The binder, an antibody Fv, covered a surface of NifW formed by helices and adjoining loops, where hydrophobic side chains lay among charged ones. This target is a nitrogenase-stabilizing protein from Rhodospirillum centenum.

Target sequence: MRLIDTLMRLSAAEEFFEVLAVPYDPAVLRVARLHILRRMGERLSGTDLAALPDGAVRALARSALEAAYAEFTRTRPIDARVFQVLKTARHPRGRSFVPLSSLRR

Starting design: VH: QVQLQESGPGLVKPSQTLSLTCSFSGFSLSTSSGGFGWIRQPSGKGLEWLAYIDSRDFKDYNPSLKSRLTISKDTSKNQVSLKITSVTAADTAVYFCARVFFFIIFYWGQGTLVTVSS VL: DIQMTQSTSSLSASVGDRVTITCRASQRIGNFLAWYQQKPGKAVKLLIYYASNLASGVPSRFSGSGSGTDYTLTISSLQQEDFATYFCQQLYSDPWTFGQGTKLEIK

All structures and effects were computed, not measured, and real binding may differ. Numbering is sequential along each chain, and binder residues are marked heavy or light. Each mutant was compared with the template, the best design at that point.

Applied to the starting design, heavy F102I with heavy F103L was predicted to be roughly neutral for binding. Heavy F102 had rested against target F16 and formed a backbone hydrogen bond with target L10; in a shifted pose, isoleucine met target L37 and G41 instead. Heavy L103 kept target L34 and R38 but lost L37. New hydrogen bonds to target R9 and A12 may have offset the losses, and the template was retained.

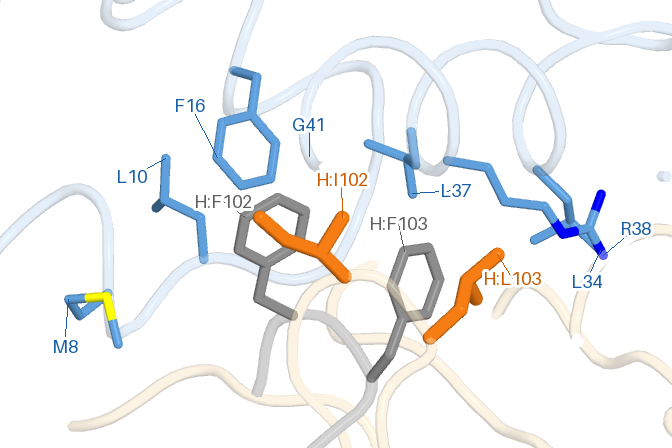
Heavy F102I and F103L with target L10, F16, L34, L37 and R38, showing old side chains in gray, new ones in orange and target residues in blue. In every panel, a dashed line is a polar contact in that particular model; some don't hold up in repeat predictions, and the text doesn't count them.

When heavy F58L and light L91D were introduced, predicted binding weakened greatly. Heavy F58 had lain against target R33 and L34, while light L91 only grazed target R38. The mutant could not be placed reliably, so neither replacement could be singled out.

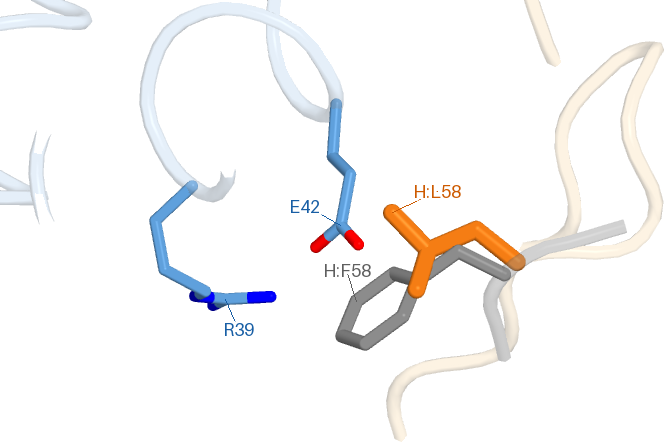
Heavy F58L with target R39 and E42, the old binder superimposed on the new pose.

The mutant combining heavy S55Y, heavy F103M and light F32D showed a large loss of predicted affinity. The serine had hydrogen-bonded to target S11 and E15, and the phenylalanines had covered the target helix from L34 to E42. With no dependable pose, the cause remained open.

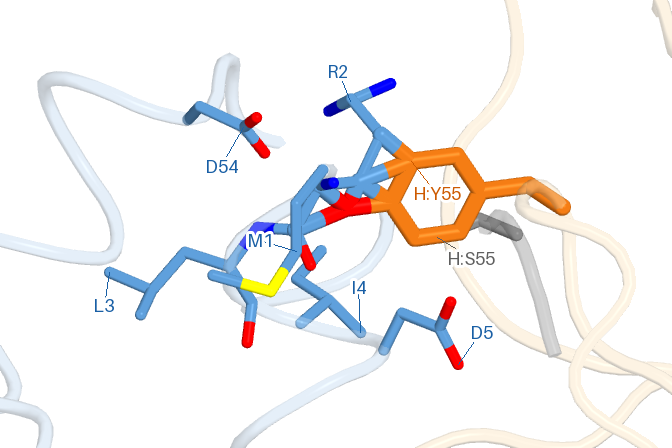
Heavy S55Y with target M1 to D5, the old binder superimposed on the new pose.

When we introduced heavy F101Y, we saw essentially steady binding in the prediction. The pose moved, but either ring leaned on target R9, and the added hydroxyl found no evident partner.

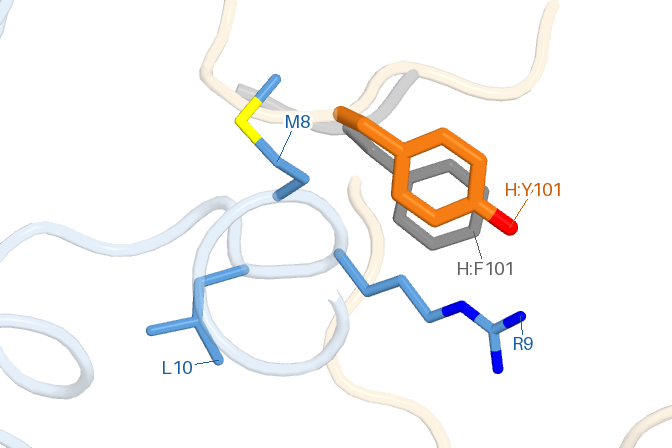
Heavy F101Y with target M8, R9 and L10.

On the next prediction, heavy S55N made binding weaker, and no trustworthy pose emerged. The short serine may have suited its hydrogen bonds to target S11 and E15 better than a longer amide could, a reading consistent with the earlier mutant carrying tyrosine there.

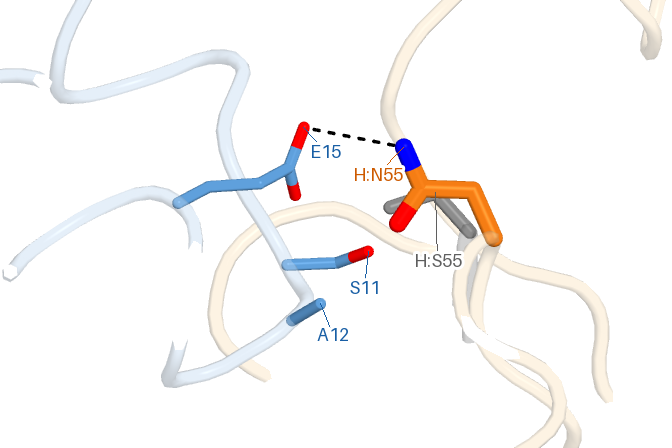
Heavy S55N with target S11, A12 and E15.

With heavy F102L, the modelled hold on the target loosened. The replacement removed the aromatic ring beside target F16, but the resulting pose was too uncertain to show what leucine did instead. The starting design remained the template.

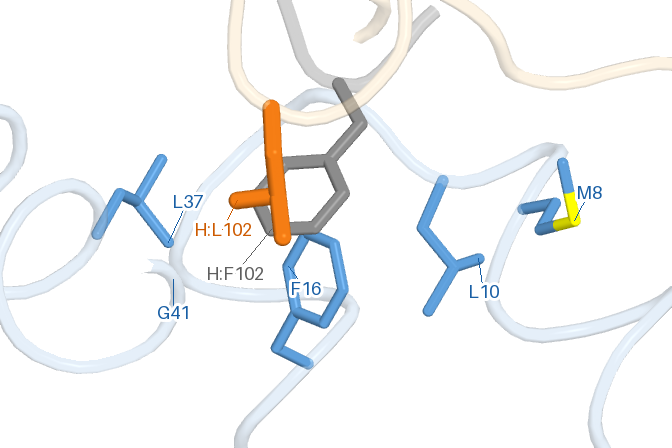
Heavy F102L with target M8, L10, F16, L37 and G41.

Applied together, heavy F103M and light Y92N were predicted to be highly beneficial for binding. Methionine preserved the contacts with target L34, L37 and R38, its flexible chain perhaps fitting the helix more easily than a ring. Light N92 gave up the tyrosine's hydrogen bonds to target R38 and E42 and merely brushed R38. Elsewhere, heavy S33 reached target L10 and heavy F102 reached target M8. These contacts did not readily explain so large a gain, and neither replacement was tested alone. Both entered the template.

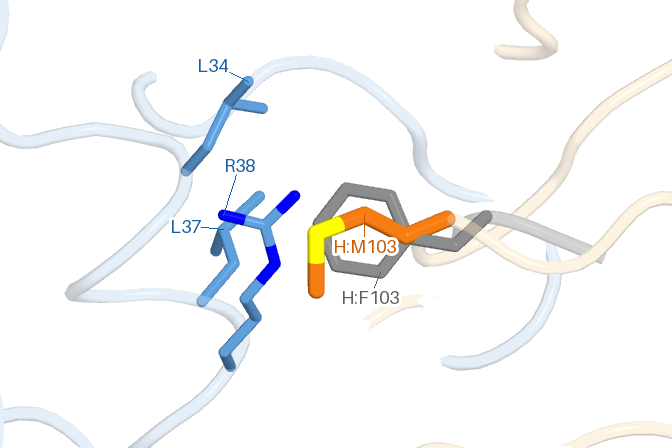
Heavy F103M with target L34, L37 and R38.

When heavy F58Y, F101Y and F102L were introduced, predicted binding improved. Heavy Y58 stayed against target R33 and L34. Heavy Y101 left target R9, kept M8, and settled against L7 and F16, hydrogen-bonding to the L7 backbone. Heavy L102 retained target F16, L37 and G41 but lost M8, M40 and the backbone bond to L10. Light N31 and Y50 also gained hydrogen bonds to target E42. Neither heavy F101Y nor F102L had helped the starting design alone, which suggested that their effects depended on the surrounding residues. All three replacements were carried forward.

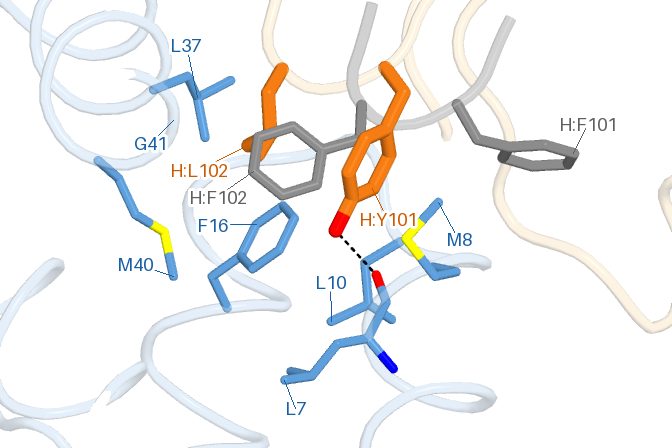
Heavy F102L and F101Y with target L7, M8, F16, L37 and G41.

The light D94Q mutant showed a loss of predicted affinity. Aspartate had formed a salt bridge with target R38, whereas neutral glutamine made only glancing contact with target L34. Light L91 also lost its backbone hydrogen bond to target R38. The negative charge probably helped to anchor this arginine.

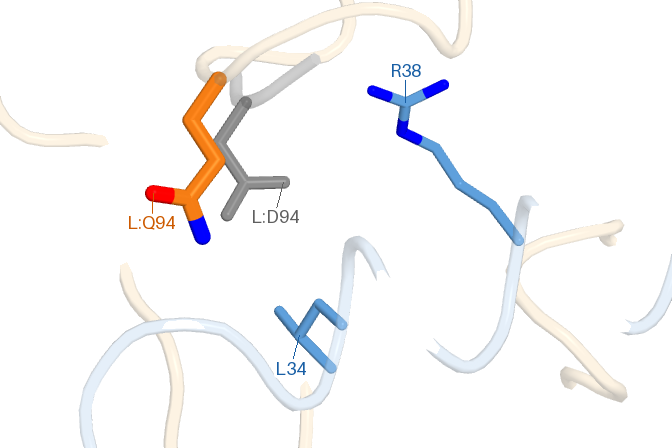
Light D94Q with target L34 and R38.

When we introduced heavy Y101F and L102F, we saw much looser computed binding. In a shifted pose, heavy F101 lacked the hydrogen bond to target L7 and lay against target R9 and L103. Heavy F102 recovered the backbone bond to target L10 but left L37 and G41. Because heavy Y58 was still present, this reversal pointed to heavy Y101 and L102, as a pair, as the source of the earlier gain.

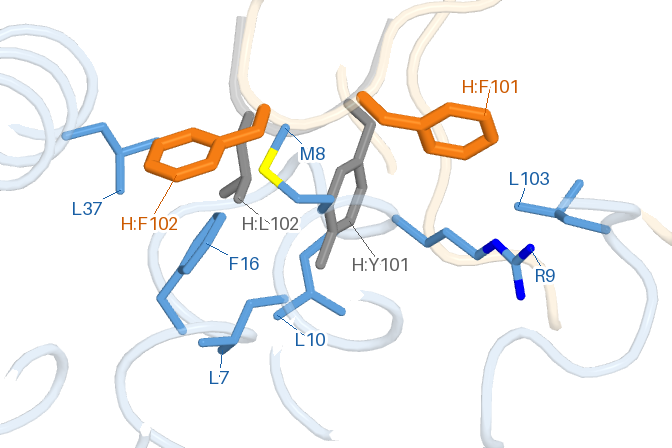
Heavy L102F and Y101F with target L7, R9, L10, F16 and L103, the old binder superimposed on the new pose.

On a further prediction, heavy Y101F and L102F together with light F32D made binding much weaker. The bond to target L7 was again absent. Light F32 had covered target R38, R39 and E42, whereas the aspartate sat near the like charge of E42 without a compensating salt bridge. The heavy pair alone could have accounted for the decline.

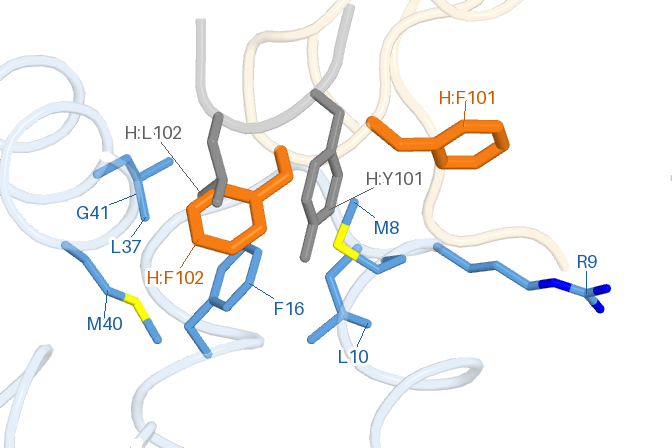
Heavy L102F and Y101F with target M8, R9, L10, F16 and M40.

With heavy R56Y, the predicted hold on the target slackened. Tyrosine touched target A12, E14 and E15 and hydrogen-bonded to E18, but the arginine's salt bridge to E18 was gone. This acidic patch appeared to favor a positive charge over broader contact.

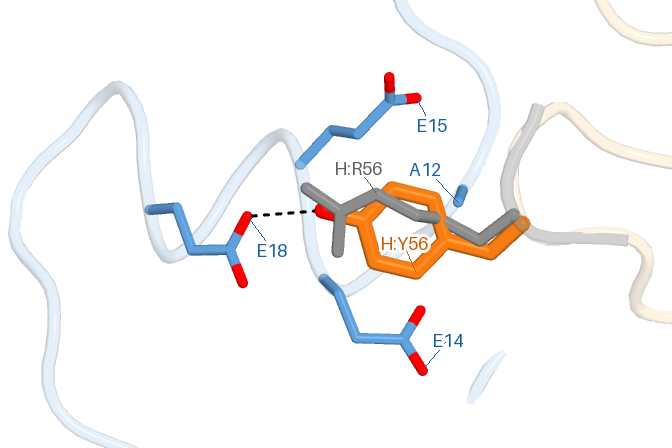
Heavy R56Y with target A12, E14, E15 and E18.

Applied to the same template, heavy Y58E was predicted to be severely detrimental to binding. No reliable pose was obtained, but glutamate was presumably a poor substitute for a ring lying against target R33 and L34, despite the arginine's opposite charge. The earlier mutant with leucine here was also compatible with an aromatic preference.

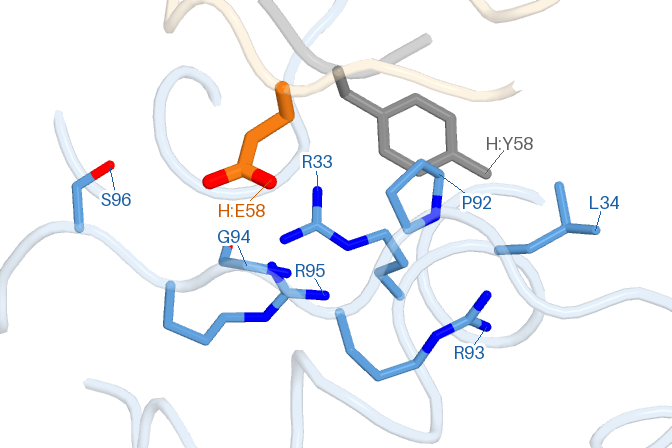
Heavy Y58E with target R33, L34 and P92 to S96.

When light F32D was introduced alone, predicted binding improved slightly. The aspartate exchanged aromatic packing for a salt bridge with target R39, although repulsion from nearby target E42 may have limited the benefit. Light Y50 moved its hydrogen bond from the backbone of target E42 to that of R38, and light N53 gained one to target S45. The salt bridge had not formed alongside heavy F101 and F102, so it probably depended on how the heavy chain was seated. The replacement was kept.

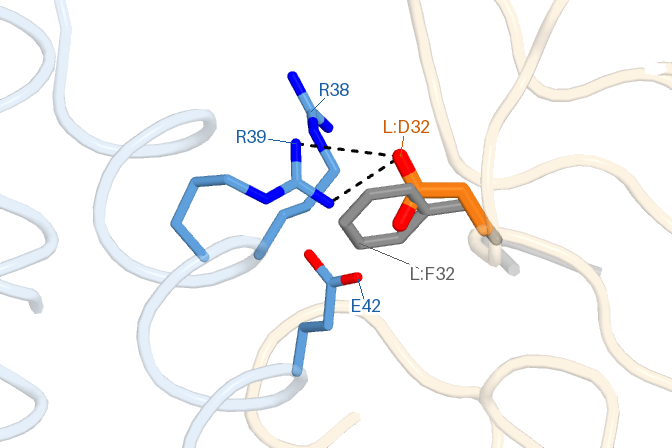
Light F32D with target R38, R39 and E42.

This mutant was the best design overall, with a confidently modelled interface and far better predicted binding than the start. It carried heavy F58Y, F101Y, F102L and F103M, and light F32D and Y92N.

Final design: VH: QVQLQESGPGLVKPSQTLSLTCSFSGFSLSTSSGGFGWIRQPSGKGLEWLAYIDSRDYKDYNPSLKSRLTISKDTSKNQVSLKITSVTAADTAVYFCARVYLMIIFYWGQGTLVTVSS VL: DIQMTQSTSSLSASVGDRVTITCRASQRIGNDLAWYQQKPGKAVKLLIYYASNLASGVPSRFSGSGSGTDYTLTISSLQQEDFATYFCQQLNSDPWTFGQGTKLEIK

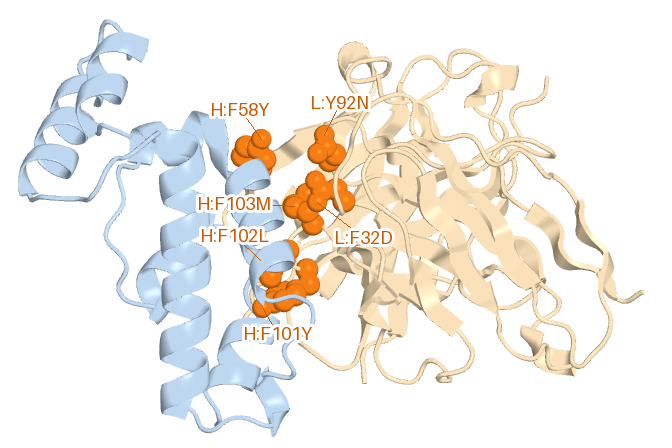
The final complex, with the target pale blue, the binder pale orange and side chains differing from the start as orange spheres.

The predictions favored a largely hydrophobic heavy CDR-H3 at the center of the interface: tyrosine at heavy 101 bonding to the target L7 backbone, paired with leucine at heavy 102 against target F16, L37 and G41. Methionine at heavy 103 covered target L34, L37 and R38, though its benefit was seen only together with light N92. Around this core they favored a small hydrogen-bonding residue at heavy 55, an aromatic ring at heavy 58, and complementary charges, with heavy R56 facing target E18, light D94 facing target R38 and, more marginally, light D32 facing target R39. They disfavored enlarging heavy S55, placing an acid at heavy 58, neutralizing heavy R56 or light D94, and restoring phenylalanine at both heavy 101 and 102.